# Reading a nanobody interface, edit by edit

The target is a DUF1795 domain-containing protein from Methylobacterium: MPMSRSSRGGLPILVTGMLLCGPASAGSPVQHYSNDRFGFSVDLPAELIAEPPPDNGDGQAFHAPDNTLRVTVSGLNNALDQTLTDFIASDRARCRHQPPDYLLERPDRIVFSCMTADGILYQKTIRSGRGTDTAFVSLRIRYPASEKARWQAAVVTASNTFRILASARER

The starting binder is a nanobody (VHH): QLQLVESGGGLVQAGGSMRLSCAASGFRDFEVMGWHRQAPGKQRELVAKIIDDGTSYDDSVKGRFTISRDNTKNTVYLQMNSLKVEDTAVYYCAATASRGGFRHSYWGQGTQVTVSS

Computed backbone of the complex, before any changes:
Amino acid sequence: MPMSRSSRGGLPILVTGMLLCGPASAGSPVQHYSNDRFGFSVDLPAELIAEPPPDNGDGQAFHAPDNTLRVTVSGLNNALDQTLTDFIASDRARCRHQPPDYLLERPDRIVFSCMTADGILYQKTIRSGRGTDTAFVSLRIRYPASEKARWQAAVVTASNTFRILASARER
Amino acid sequence: QLQLVESGGGLVQAGGSMRLSCAASGFRDFEVMGWHRQAPGKQRELVAKIIDDGTSYDDSVKGRFTISRDNTKNTVYLQMNSLKVEDTAVYYCAATASRGGFRHSYWGQGTQVTVSS
């Protein structure tokens, strides 16, 4: 789905000469999360507060101090031999409309975003490994639709940096 | 706290039958449940799984084993008929479920099945 048309044109500006200092927004500081068990990593806003991790080391949940953003990153071994489509089916079913507002399907990953009862959901799930050694790693981000402009850069950064580490699953 | 508890294993003669049970406690919204087995010196292998009303079996057990579910007891069963010595293994119940925004795998401690000739 295309983004809403912006009514704000770019200012040509100014450009010249002074603007290498543009909206580098204080270097949008990030914190780096790495999961050794499943071999993935992601960069998230430094201001997010990490919640106590689950006992089995599958991942980590984070929230903004004002609770307007919630992020969960997690891995799960494919012990029951699900396809990627089957694995994400319950997450995708939370969308108020089918198909989701955004959907990208590739052999090793699915990305979707949609409105749910709890606000916007953005999810990226990547399959790693082959055969009996497959696993799924997921990035799930939730935020109110009214906060989309505020959190959009963070969602893009998290999605772009969410990746399987080269040493994971391939031995 | 979610737990999976297997029961029903033991010793059986080749050609006999045995039924394994796996009771899930803690909550009732499992997405997928199934059975693995591991024979001595071998890798653990998926034997059967059940998701909603669909079932799937390893080729080595098709026609002899049946997986079923009782949602009122939150329990999954593995009926094993026409048992062979090669079916000797520790059998593990496995399940996936969502809790607290995470999807988790759960395993039982295993139950020994020994098939004697």

The target site spans a strand surface (G59 to A61, T72 to N77, and R140), a helix carrying F87, S90 and D91, and loops around P54 and L80. The nanobody's CDR3 loop reaches across the strands and helix, while its framework and CDR2 meet the L80 loop.

Every structure here is computed, and each verdict on binding comes from those models rather than from measurement. Residues are numbered sequentially along each chain, without an antibody numbering scheme. Edits are always to the binder, and each design is compared with the parent sequence, the best one so far.

## 1. S105N

In CDR3, S105 only grazes target L76 and N77. With asparagine there, predicted binding is greatly improved, and the edit is kept. N105 rests against target L76 and hydrogen-bonds to the backbone of N77. Its longer amide side chain probably spans a gap that serine's hydroxyl cannot.

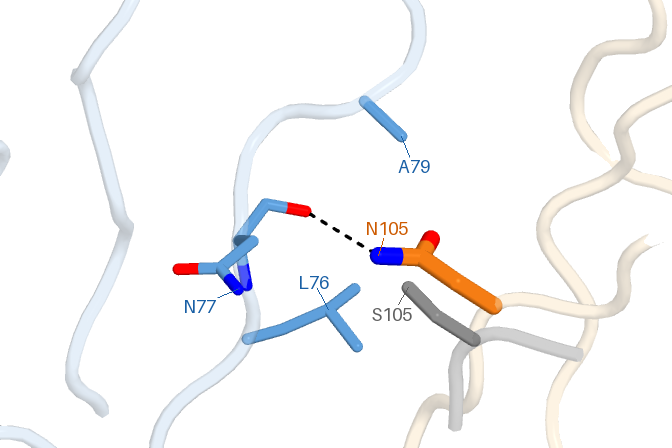
S105N beside target L76, N77 and A79, with the old side chain gray, the new one orange and target residues blue. Only one of the repeated predictions is pictured each time, with dashes for its possible hydrogen bonds; only those that persist from model to model count as bonds in the text.

## 2. V32A + T96V + F102M

V32 in CDR1 contacts target L80 and Q82. In CDR3, T96 skims target L76, L80 and Q82, and F102 covers P54 and the strand surface. The trio scores above the parent sequence and replaces it.

V96 now presses against target L76 and L80, A32 makes only light contact, and M102 covers most of the same patch as phenylalanine. Binder K49 also gains a salt bridge to target D81. Trading a hydroxyl for a methyl beside two leucines plausibly helps, though this design cannot separate the edits.

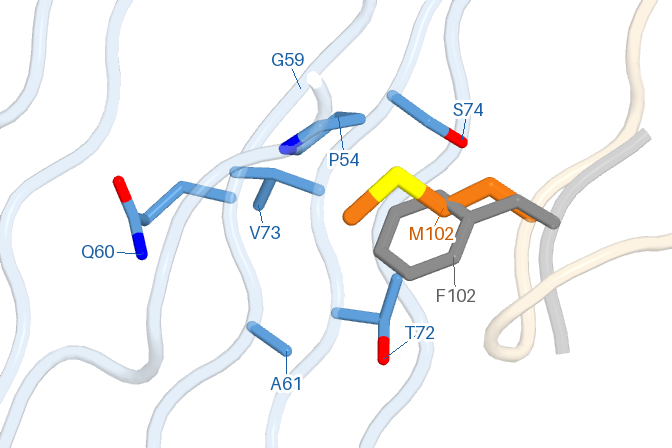
F102M with target P54, Q60, T72 and S74.

## 3. A32Y + M102N + R103M

A32 lies lightly against target L80 and Q82, and M102 covers the strand patch. R103 in CDR3 contacts target L76 and F87, hydrogen-bonds to S90 and the F87 backbone, and forms a salt bridge with D91.

Predicted binding is sharply reduced, so the edits are dropped. The model cannot place the binder reliably, leaving no new contacts to read. Losing a hydrophobic side chain and the polar links to the helix at once may be too much.

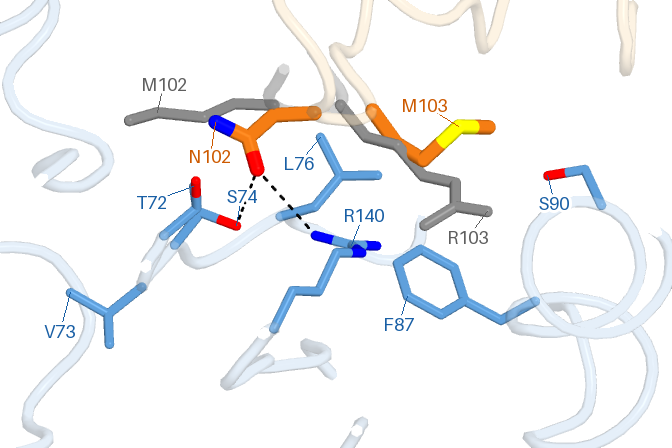
M102N + R103M with target T72, S74, F87 and S90.

## 4. I51L + V96I + H104Y

I51 in CDR2 leans on target D86, V96 meets the two target leucines, and H104 in CDR3 hydrogen-bonds to target D58. This design scores far below the parent sequence and is set aside.

I96 still reaches both leucines, but L51 loosens its contact, and Y104 moves to target P54 and N56. The missing D58 bond is one possible cost, although no single edit can be blamed.

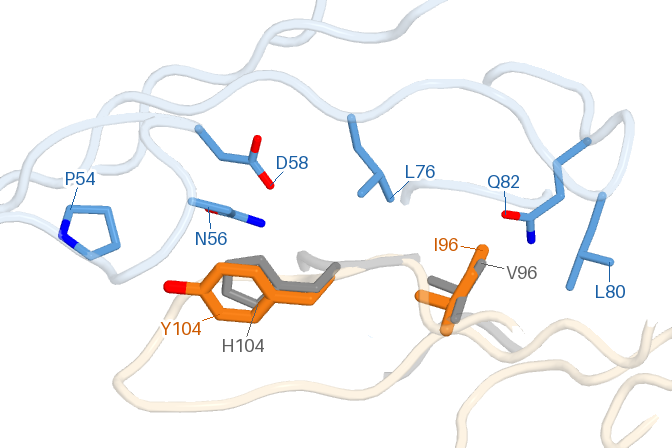
V96I + H104Y with target P54, N56, D58, L76 and L80.

## 5. I51R + M102Q + H104N

I51, M102 and H104 touch target D86, the strand patch and D58, respectively. Replacing them is predicted to destabilize the complex, and the parent sequence stays.

R51 forms a salt bridge with target D86, but binder D53 also comes near that like charge. Q102 and N104 make only faint contact. The loosened CDR3 probably costs more than the new charge pair returns.

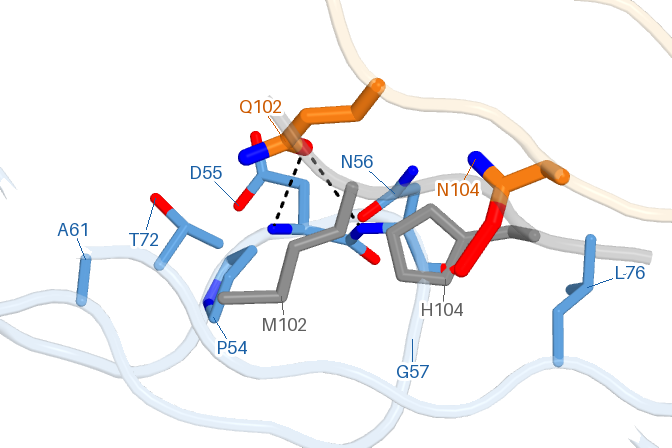
M102Q + H104N with target P54, N56, T72 and L76.

## 6. S98Y

S98 in CDR3 has no consistent partner on the target. With tyrosine, predicted binding is essentially unchanged, and the edit is not kept. Y98 hydrogen-bonds to target D91, while binder K49 loses its salt bridge to target D81, so gain and loss may cancel.

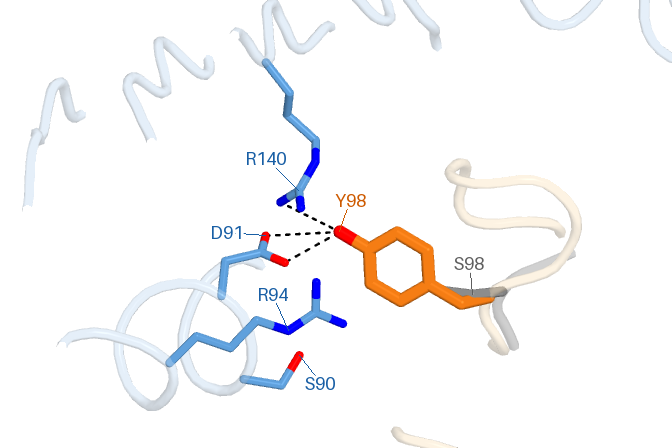
S98Y with target S90, D91, R94 and R140.

## 7. I51Y

I51 sits against target D86. The tyrosine version scores below the parent sequence and is discarded. Y51 finds no lasting contact, binder V96 leaves target L76, and the salt bridge to target D81 goes. The large ring may fit poorly here and shift its neighbours.

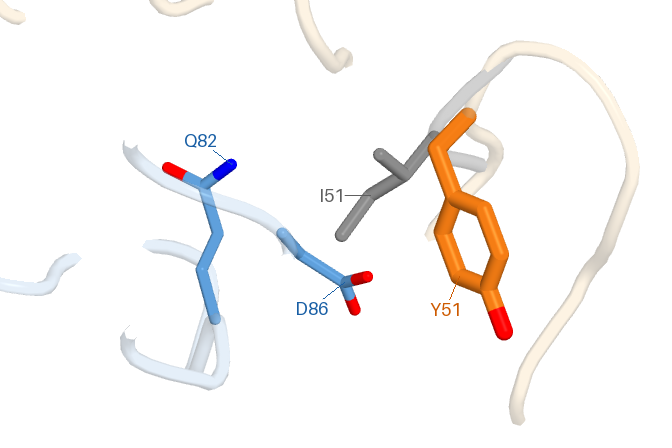
I51Y with target Q82 and D86.

## 8. R103Y

R103 touches target L76 and holds the helix through F87, S90 and D91. Tyrosine scores about level with arginine, so the parent sequence stands.

Y103 keeps contact with target L76 and F87, adds S138, and hydrogen-bonds to D91 and Q123, while several other contacts rearrange. A positive charge seems dispensable here if the side chain still offers both packing surface and hydrogen bonds.

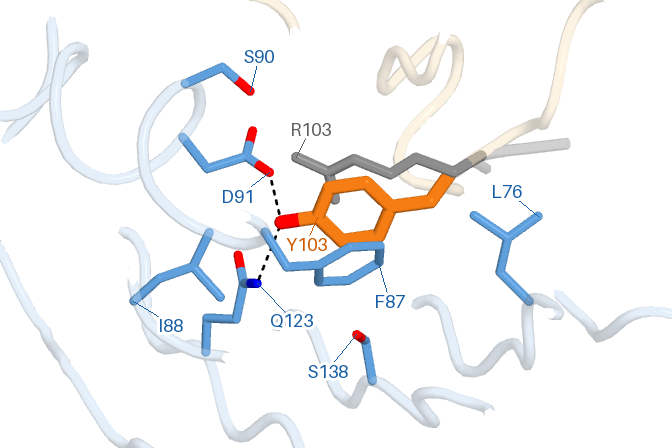
R103Y with target L76, F87, D91, Q123 and S138.

## 9. V96T + G101S + N105L

Within CDR3, V96 contacts target L76 and L80, the G101 backbone hydrogen-bonds to target R140, and N105 bonds to the target N77 backbone. Predicted binding is reduced, and none of the edits is retained.

T96 hardly reaches the leucines, and S101 bonds to target T72 instead of R140. L105 lies against target L76, N77 and A79, but its side chain cannot hydrogen-bond. Each edit gives something up, so any could contribute.

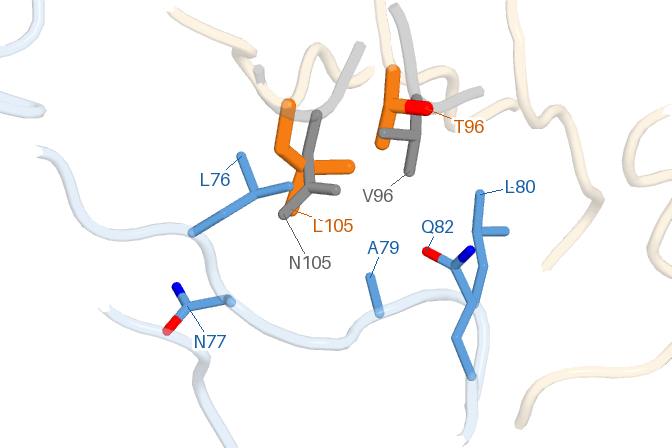
N105L + V96T with target L76, N77, A79 and L80.

## 10. E31K + V96Y + N105S

E31 in CDR1 brushes target S90, V96 meets the leucine pair, and N105 holds the target N77 backbone. The combination is predicted to destabilize the complex severely and is dropped.

K31 has no stable partner. Y96 keeps the leucine contacts and adds bonds to the backbone of target A79 and L80, but S105 loses the N77 bond. Given design 1, the return to serine is a likely contributor.

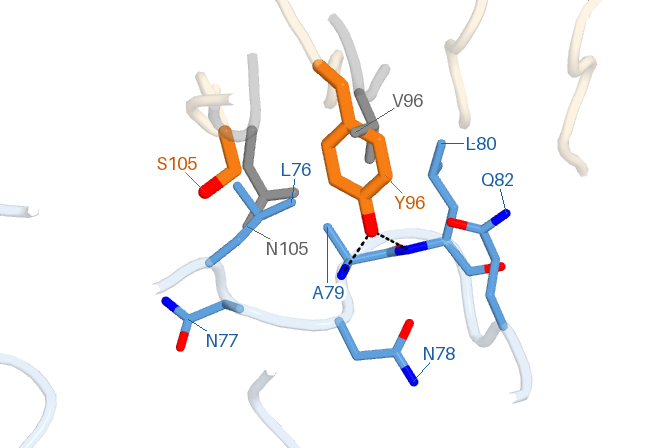
V96Y + N105S with target L76, N77, A79 and L80.

## 11. I51E + V96H + R103L

I51 contacts target D86, V96 the leucines, and R103 the helix. The result falls far below the parent sequence, which remains in place.

E51 bonds to target Q82 but brings negative charge near D86. H96 adds hydrogen bonds to the target's L80 loop. L103 still touches target L76 and F87, yet has none of arginine's polar links. Charge repulsion and the lost helix bonds are both plausible causes.

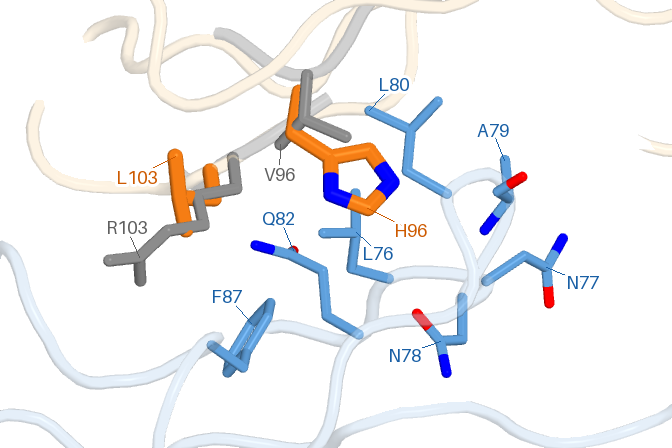
R103L + V96H with target L76, A79, L80, Q82 and F87.

## 12. M102F

M102 covers target P54, G59, Q60, T72 and S74. Restoring phenylalanine leaves predicted binding about the same, and methionine stays. F102 covers the same residues, suggesting that either large hydrophobic side chain serves. It also implies that the gain in design 2 came from V32A, T96V or both.

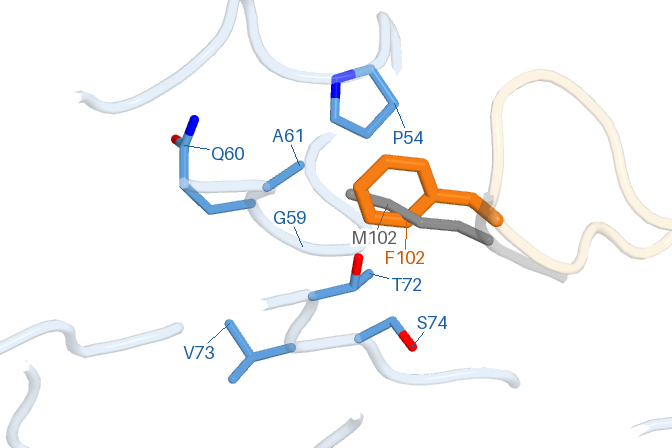
M102F with target P54, G59, Q60, T72 and S74.

## 13. E31T + A94V + S98Y

E31 just reaches target S90, A94 at the base of CDR3 grazes target L80, and S98 has no regular contact. Together, the edits are predicted to stabilize the complex, and all three enter the parent sequence.

T31 has no firm partner, and V94 lightly touches target A79 and L80. Y98 lies against target D91 and R140 and hydrogen-bonds to both. That looks useful, but S98Y alone was neutral, so the gain seems to need at least one of the other edits. Their sparse contacts do not explain why.

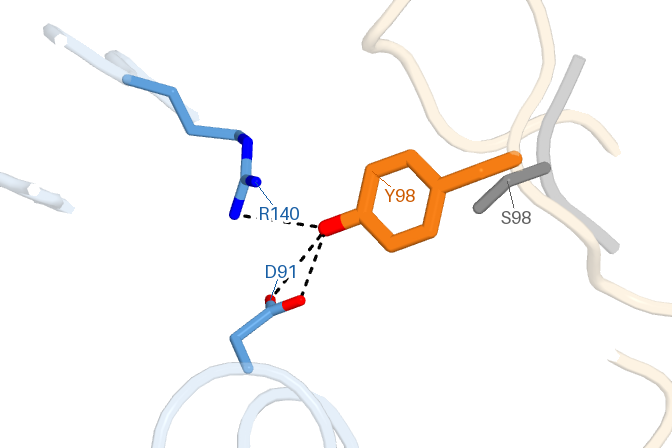
S98Y with target D91 and R140.

## 14. A32F

A32 makes only glancing contact with target L80 and Q82. Predicted binding is effectively unchanged by phenylalanine, so alanine is retained. F32 settles against target L80 and S90. There appears to be room for a ring, but little reward for filling it.

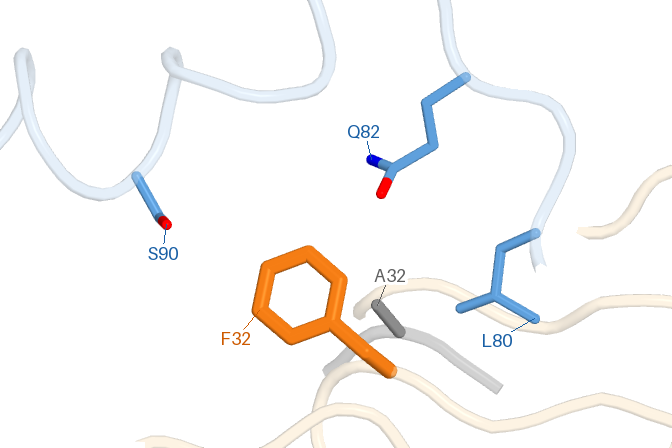
A32F with target L80, Q82 and S90.

## 15. Y98L + M102F + H104Y

Y98 bonds to target D91 and R140, M102 covers the strand patch, and H104 bonds to target D58. This set scores below the parent sequence and is not adopted.

L98 loses touch with the target, F102 preserves the patch, and Y104 contacts target P54 and N56 without the D58 bond. Since M102F was neutral in an earlier parent sequence, the other two edits are the likelier causes.

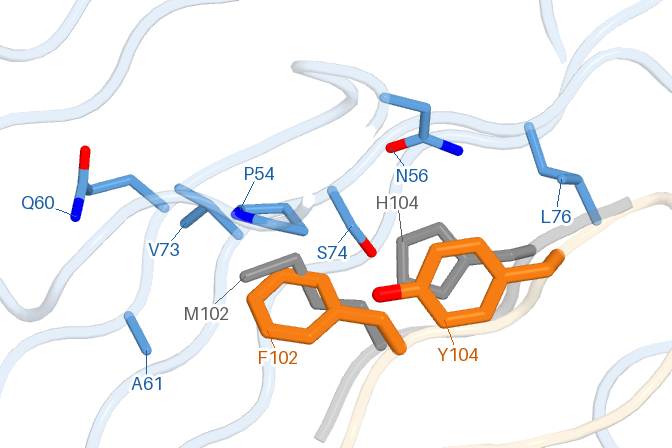
M102F + H104Y with target P54, N56, Q60, A61 and S74.

## What the predictions favor

Design 13 is the best overall, with predicted binding far above that of the start. It carries E31T + V32A + A94V + T96V + S98Y + F102M + S105N.

Its sequence is: QLQLVESGGGLVQAGGSMRLSCAASGFRDFTAMGWHRQAPGKQRELVAKIIDDGTSYDDSVKGRFTISRDNTKNTVYLQMNSLKVEDTAVYYCVAVAYRGGMRHNYWGQGTQVTVSS

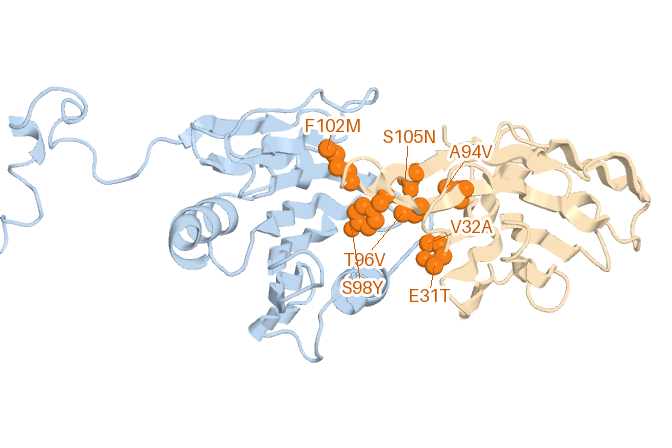
The final complex, with the target pale blue, the binder pale orange and side chains that differ from the start as orange spheres.

In the models, CDR3 carries most of the interface, while binder H36, L46, K49 and W107, never varied, hold the target loop from A79 to D81. The clearest preference is for asparagine at binder position 105, where it reaches the target N77 backbone.

The predictions also favor methionine or phenylalanine at 102 over the strands, and arginine or tyrosine at 103 to both pack and hydrogen-bond at the helix. Evidence from combined edits is less direct, but points to compact, nonpolar valine at 96 beside target L80, histidine at 104 for target D58, and tyrosine at 98, in the company of T31 and V94, for target D91 and R140. Position 32 accepts alanine or phenylalanine.

Avoid tyrosine at 51, where isoleucine is the safest choice. Polar amides at 102, purely nonpolar side chains at 103 and replacements for H104 appear only in lower-scoring combinations. Nor is an extra bond enough by itself: several designs gain a hydrogen bond or salt bridge and still lose predicted binding.